# A minibinder against CheW from Granulicella aggregans

Target, the purine-binding chemotaxis protein CheW: MPAEDPRAGKHLVFRLATEDFAIRVASVQEILGIMEITSVPQTVPSVKGVINLRGRVIPVIDLRLRLGFPAQAYSKQTCIVVIRTRFGDSDRFTGVIVDEVSEVVNIVAGDIQDTPDFGISTPSPYLLGMARTNDKVRILLDIEQVLRSHGPITGQP

Starting binder, 75 residues: RRLLRKLDKFRIRRGRYFYLFEDEKGKEYRLFIDRKNGSYLVWYYDDNGNFVYFDDKDDLAEEILLFFLDDDDDE

Predicted complex (target, then binder):
């Protein structure tokens, strides 16, 4: 049985600032438009609050801020992507705000490169690699790692 | 057959949609449609939580798409 790259498969592509990112569709529970977010006090800036999704209270984070990008006003393209992650023996749902949802693509192992020789000034510890598809470069994001508390990318304890 | 119930629809932009729907047993399915590129993906999680999908090469995905055919020319 050939070893497959676990980063391969169906991915949702979205934009933050000028960058294309990709996460596995397997992690995508739902895609929503921006909606009213109920603020919660005394949280880090990237945690915007909660939304009520059909009776379920879901925390929402601003993925731009979580990854160290500057804040930006929301637009009509702004989406909340609801991420499904394993927590113990159950699922946890977290909404992440992204600037735009672009497409779904299939990424194969041959499209993927590791990031250690990326040579950029702002490497993220949450990068799984880079993929080139359709003449576009997509940053493969470890969304589960990004959503963990105490991550180094928040910058503020 | 047509025992699908639409639970939610989100128009990401003209020609690009997300749908949440369920079958007669209450099993939830997700559909991403990109009409400009002629592509779509349906996915769900089986009883064990495994990711299962159908893409635009499957006749079943096309049948589901036709069931949710929507007139986005309203805008």
């Amino acid at each position: 049985m050939p070893a497959e790259d676990p980063r391969a498969g169906k991915h949702l592509v979205f934009r933050l600032a000028t960058e294309d990112f990709a996460i596995r569709v397997a992690s995508v529970q739902e895609i929503l438009g921006i909606m009213e977010i109920t603020s919660v006090p005394q949280t880090v800036p990237s945690v915007k609050g909660v939304i009520n999704l059909r009776g379920r209270v879901i925390p929402v984070i601003d993925l731009r801020l979580r990854l160290g990008f500057p804040a930006q006003a929301y637009s009509k393209q702004t989406c909340i992507v609801v991420i499904r992650t394993r927590f113990g023996d159950s699922d946890r749902f977290t909404g992440v705000i992204v600037d735009e949802v672009s497409e779904v693509v299939n990424i194969v192992a041959g499209d993927i490169q590791d990031t250690p020789d990326f040579g950029i000034s702002t490497p993220s510890p949450y990068l799984l690699g880079m993929a080139r598809t359709n003449d576009k470069v997509r940053i493969l994001l470890d969304i589960e790692q990004v959503l963990r508390s105490h991550g180094p990318i928040t910058g503020q304890p | 057959r047509r025992l699908l119930r639409k639970l939610d629809k989100f128009r990401i932009r003209r020609g690009r949609y997300f749908y949440l729907f369920e079958d007669e047993k209450g099993k939830e399915y997700r559909l991403f449609i990109d009409r400009k590129n002629g592509s779509y993906l349906v996915w769900y999680y089986d009883d064990n939580g495994n990711f299962v999908y159908f893409d635009d090469k499957d006749d079943l995905a096309e049948e589901i798409l036709l069931f949710f055919l929507d007139d986005d020319d309203d805008e």

In the starting model, the binder laid a five-stranded sheet against the target's strands at Q29 to G33 and E100 to V104. The site also took in target K10 and L12 and a short helix at V25 to S27. No binder here was made or assayed, so all structures and binding effects are predictions.

Each design was built on and compared with the parent sequence, the best one up to that point. Swaps were dropped unless described as kept, and swap positions always refer to the binder.

## Along the target's Q29 to G33 strand

The first design swapped E to R at position 28, where the glutamate had only grazed target Q29. The variant was predicted to bind far worse. The arginine sat near target R54, and binder I12 and F32 lost contact with target I31. Repulsion between the positive charges may have unsettled the interface.

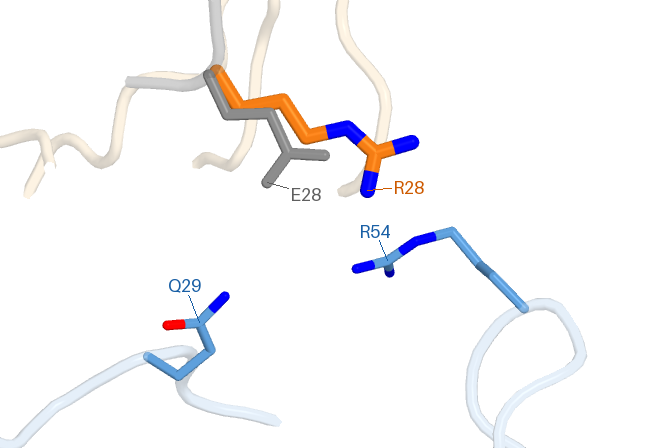
E to R at position 28 near target Q29 and R54, with the old side chain gray, the new one orange and target residues blue. Only one of the repeated predictions is pictured each time, with dashes for its possible hydrogen bonds; some don't hold up in repeat predictions, and the text doesn't count them.

R to A at position 30 removed a side chain that had rested against target Q29 and hydrogen-bonded to its backbone. The computed effect on binding was strongly unfavorable. No reliable complex emerged, probably because alanine could supply neither the reach nor the side-chain hydrogen bond.

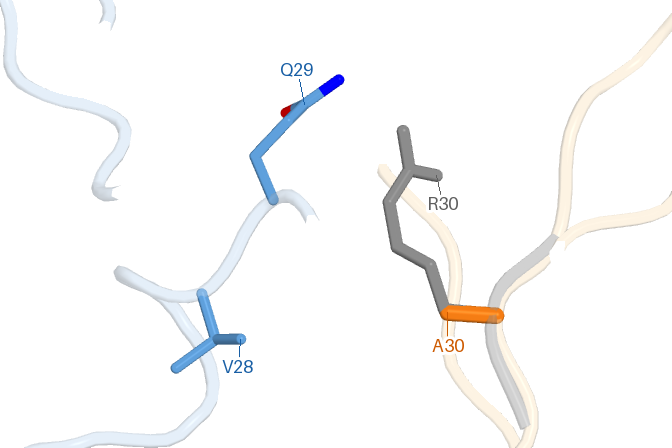
R to A at position 30, overlaid on the parent's pose, with target V28 and Q29.

The next design combined F to A at position 10 with F to W at position 18. The first ring had covered target I31, L32, G33 and C79, and the second target E30 and I31. The binder was expected to engage the target much less readily. Its placement became uncertain, and lost surface at 10, added bulk at 18 or both could have been responsible.

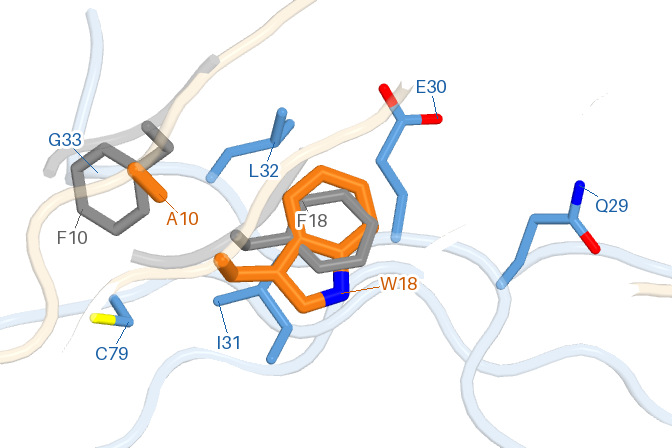
F to A at position 10 and F to W at position 18, with target Q29 to G33 and C79.

## The nonpolar face and its rim

R to K at position 13 came with F to G at position 32. The arginine had formed a salt bridge with target E100, while the ring in the binder's third strand had touched target L12, I31, V101, E103 and V104. With both swaps, the binder was modelled to hold far more loosely and had no dependable pose. Lysine preserved the charge, so suspicion fell on glycine, which removed the ring and tends to weaken strands.

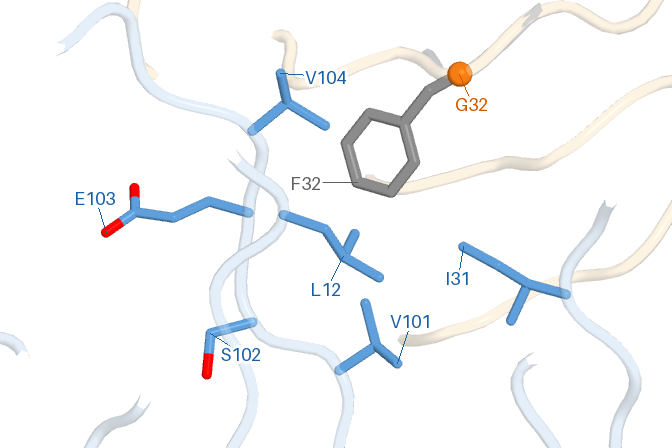
F to G at position 32, with target L12, I31 and V101 to V104.

I to M at position 12, where isoleucine had contacted target I31 and V101, was paired with F to R at position 32, over the same largely nonpolar patch. The pair sharply reduced predicted affinity. The complex could not be placed with confidence. Burying a charge was a plausible cause, although methionine's share was unknown.

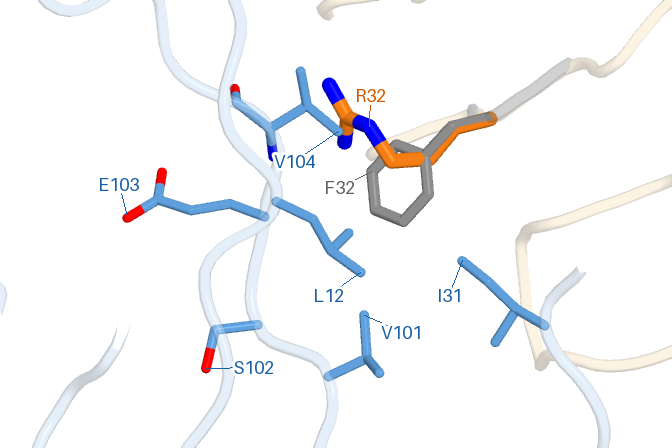
F to R at position 32, overlaid on the parent's pose, with target L12, I31 and V101 to V104.

F to L at position 18 was tried with G to Y at position 49. The phenylalanine had lain against target E30 and I31, and the glycine had just brushed target R84. This variant probably bound far worse, according to the model, which gave no trustworthy pose. Leucine may have covered too little, or tyrosine may have strained a backbone suited to glycine.

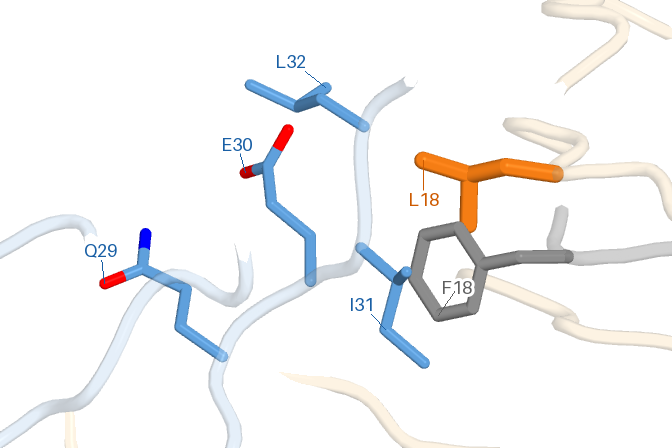
F to L at position 18, with target Q29 to L32.

F to K at position 32, made alone, replaced the ring lying among target L12, I31 and V104. Its predicted effect was heavily unfavorable, and no clear binding arrangement remained. This isolated position 32, and suggested that a flexible, charged chain could not substitute for a broad hydrophobic ring.

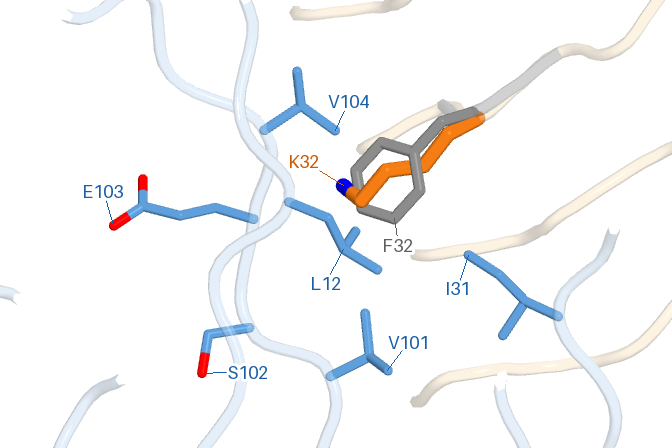
F to K at position 32, overlaid on the parent's pose, with target L12, I31 and V101 to V104.

F to L at position 51 changed a residue that had leaned on V25 and A26 in the target's helix. The binder was predicted to bind much less readily. Leucine reached A26 but not V25, and binder F32 lost target I31, although binder R30 gained a hydrogen bond to target Q29. The smaller side chain apparently could not span the helix surface.

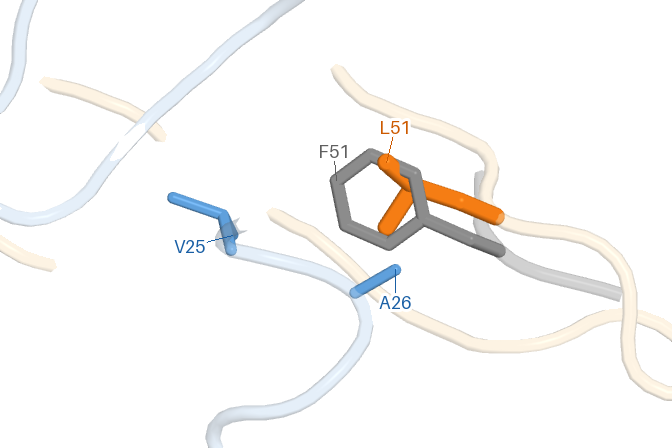
F to L at position 51, with target V25 and A26.

F to V at position 18 and F to A at position 32 shrank two rings that had both touched target I31. The computed hold on the target became far looser, with no convincing pose. Stripping so much hydrophobic surface likely left the patch poorly covered, though the two effects could not be separated.

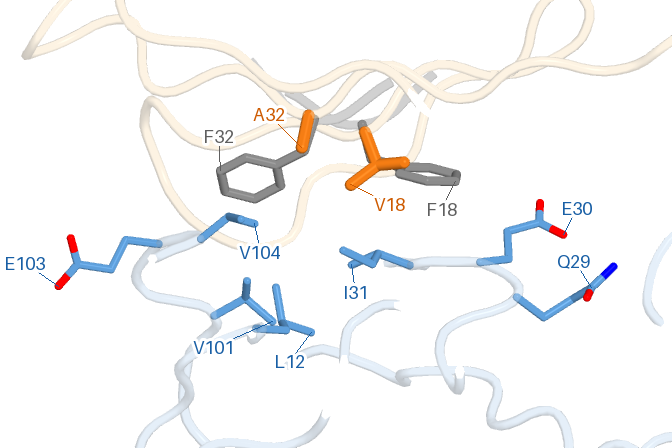
F to V at position 18 and F to A at position 32, overlaid on the parent's pose, with target L12, Q29 to I31, V101, E103 and V104.

F to Y at position 18, beside target E30 and I31, was combined with F to L at position 51, beside target V25 and A26. Modelled affinity fell steeply, and the binder's position was unresolved. The leucine had already done badly alone, so this said little about the tyrosine's added hydroxyl.

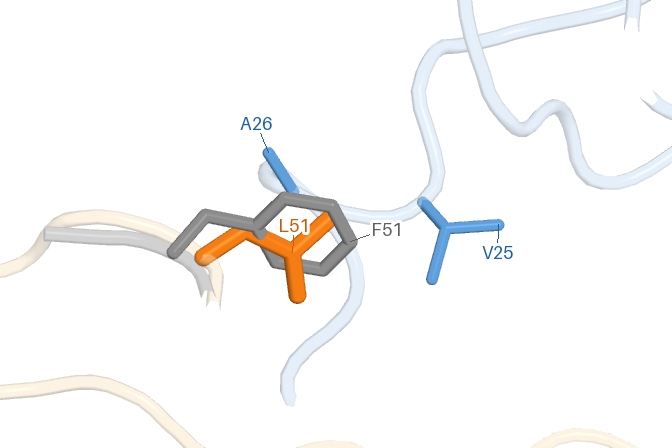
F to L at position 51, overlaid on the parent's pose, with target V25 and A26.

F to P at position 32 again replaced the ring facing target L12, I31 and V104. The prediction was for far worse binding, without a credible complex. Like the other replacements here, proline lacked the aromatic surface, and its missing backbone NH may also have disrupted the sheet.

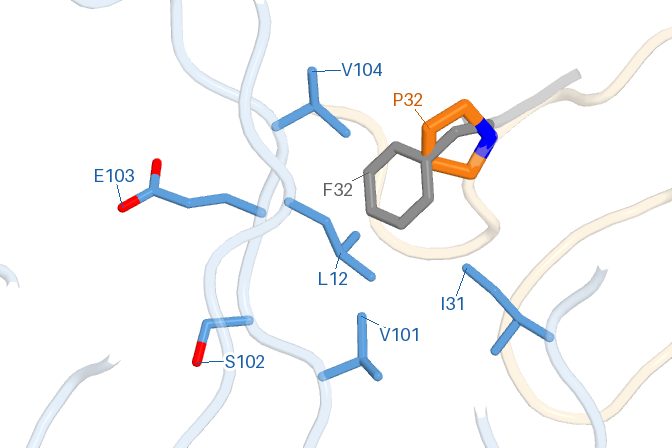
F to P at position 32, overlaid on the parent's pose, with target L12, I31 and V101 to V104.

L to R at position 41 altered a side chain nestled against target K10, V25 and V104. The modelled effect was very unfavorable. Arginine retained only V104, and the salt bridge from binder D55 to target K10 disappeared. A positive charge probably fitted poorly between valines and a lysine.

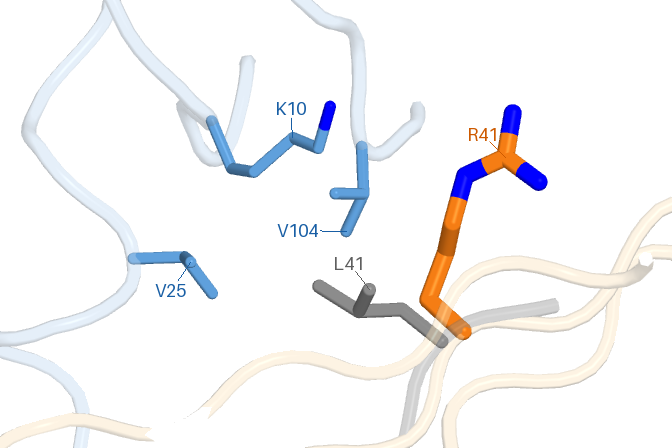
L to R at position 41, with target K10, V25 and V104.

## The binder's first strand and its partners

I to L at position 12 reshaped the side chain touching target I31 and V101. The binder was expected to bind more readily, and the swap was kept in the parent sequence. Leucine touched only V101, and binder Y45 no longer rested on target A26, so the contacts did not explain the gain.

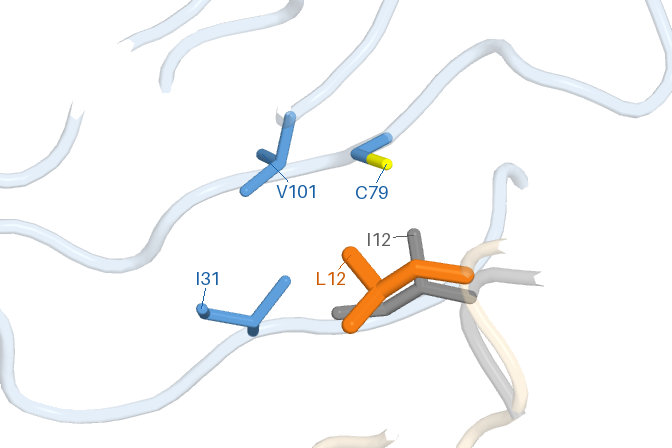
I to L at position 12, with target I31, C79 and V101.

F to L at position 10, over target I31 to G33 and C79, came with Y to I at position 45. The tyrosine had hydrogen-bonded to the backbone of target A26 and V28 and lain against target R84. The binder was predicted to hold far more loosely and found no well-defined pose. Isoleucine has no hydroxyl for such bonds, a possible cause that this pair could not isolate.

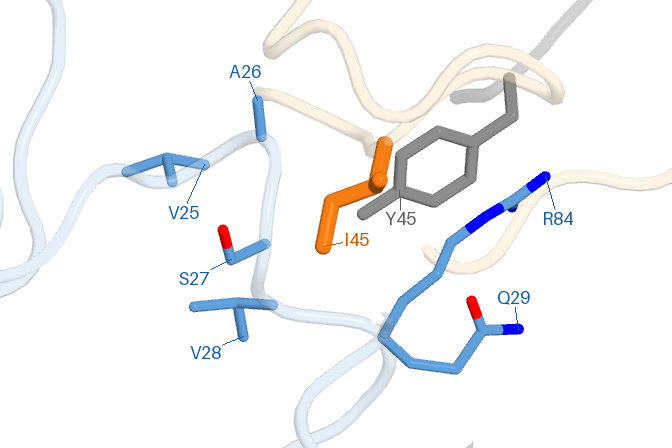
Y to I at position 45, overlaid on the parent's pose, with target V25 to Q29 and R84.

F to L at position 10 was then paired with R to K at position 13, the partner of target E100. Together they enhanced predicted affinity, and both entered the parent sequence. Leucine still covered target I31 to G33, though not C79, and lysine maintained the salt bridge. Binder F32 lost target V101, binder L41 lost target V104, and binder D34 came near the like-charged target E103. These contacts offered no clear reason for the gain, and neither swap could be credited alone. The result did point to position 45 as the previous design's likelier problem.

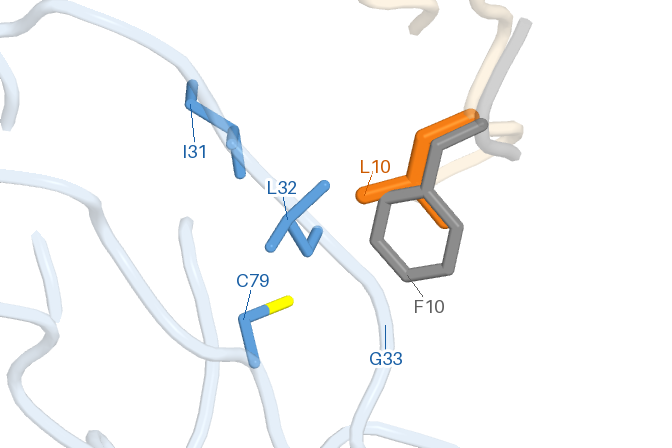
F to L at position 10, with target I31, L32, G33 and C79.

D to E at position 8 lengthened an acidic side chain already close to target E30. The variant was computed to bind far worse. The same like-charge pairing persisted. Extra reach may have sharpened the repulsion, but no contact change accounted for so large a drop.

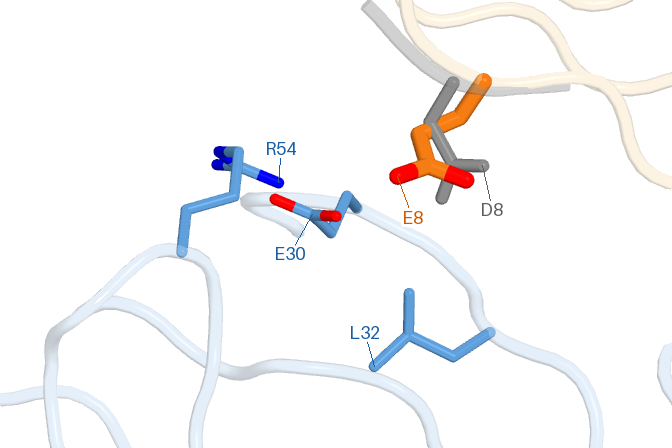
D to E at position 8, with target E30, L32 and R54.

## Around target V25 and V28

W to Y at position 43 was combined with F to W at position 51. The original tryptophan had touched target V25 and V28 and hydrogen-bonded to the V28 backbone, while the phenylalanine had covered target V25 and A26. The predicted effect was unfavorable. Tyrosine kept V25 and the hydrogen bond but lost its packing against V28, a likely cost. The new tryptophan additionally reached target K10, binder K13 gained target S102, and binder F32 lost target E103.

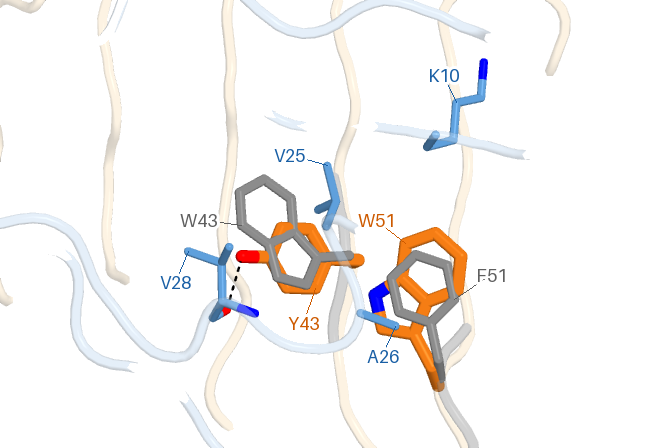
W to Y at position 43 and F to W at position 51, with target K10, V25, A26 and V28.

W to I at position 43 replaced the indole that had met target V25 and V28. The binder was modelled to bind much less readily, and its pose was uncertain. Isoleucine offered neither the broad ring nor a side-chain hydrogen-bond donor, which probably explained the loss.

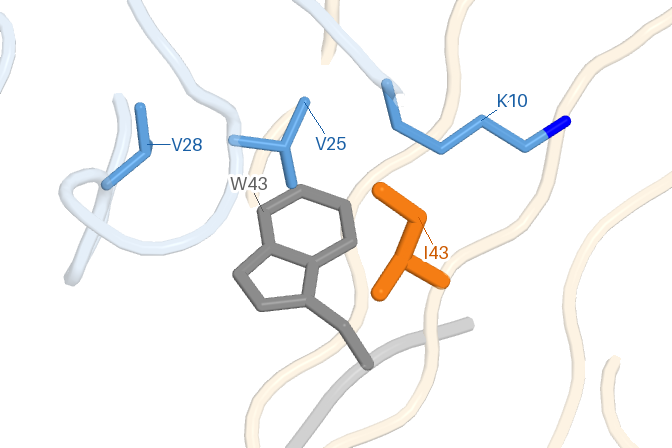
W to I at position 43, overlaid on the parent's pose, with target K10, V25 and V28.

W to Y at position 43, on its own, changed that same contact with target V25 and V28. The predicted hold was far looser. Tyrosine again kept V25 and the backbone bond without packing against V28, the binder shifted, and its F32 lost target E103. The hydrogen bond alone seemed insufficient. The milder loss in the earlier pair suggested that tryptophan at 51 had partly compensated.

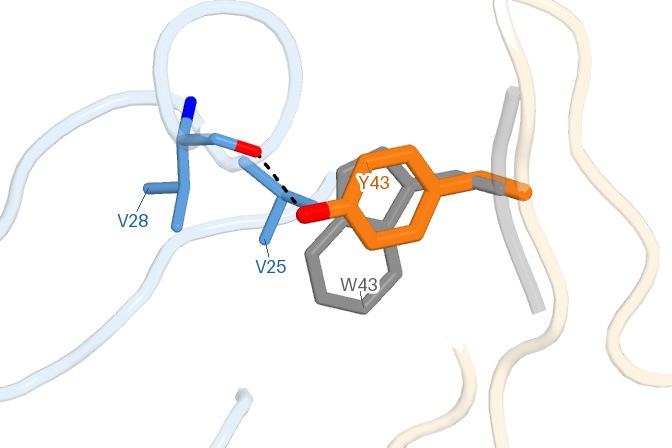
W to Y at position 43, with target V25 and V28.

## What the site favored

The best design carried F to L at position 10, I to L at position 12 and R to K at position 13. It was predicted to bind better than the starting binder, with a confidently modelled interface.

Final binder: RRLLRKLDKLRLKRGRYFYLFEDEKGKEYRLFIDRKNGSYLVWYYDDNGNFVYFDDKDDLAEEILLFFLDDDDDE

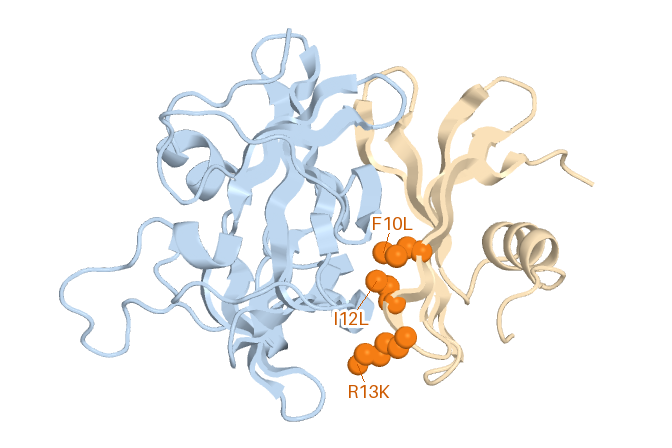
The final complex, with the target pale blue, the binder pale orange and the side chains that differ from the start as orange spheres.

The predictions favored large hydrophobic side chains across the binder's sheet: F32 over target L12, I31 and V104, W43 against target V25 and V28, and a large aromatic at 51 on the target's helix. Leucine suited positions 12 and 41, and also position 10 when paired with lysine at 13. Binder F18 was retained, although it was never changed alone.

Among polar contacts, the models favored R30 and probably Y45 for hydrogen bonds to the target's backbone, with a positive residue at 13 facing target E100. They argued against positive charges at 28, 32 and 41, a longer acid at 8, proline at 32, and smaller side chains at 30, 43 and 51.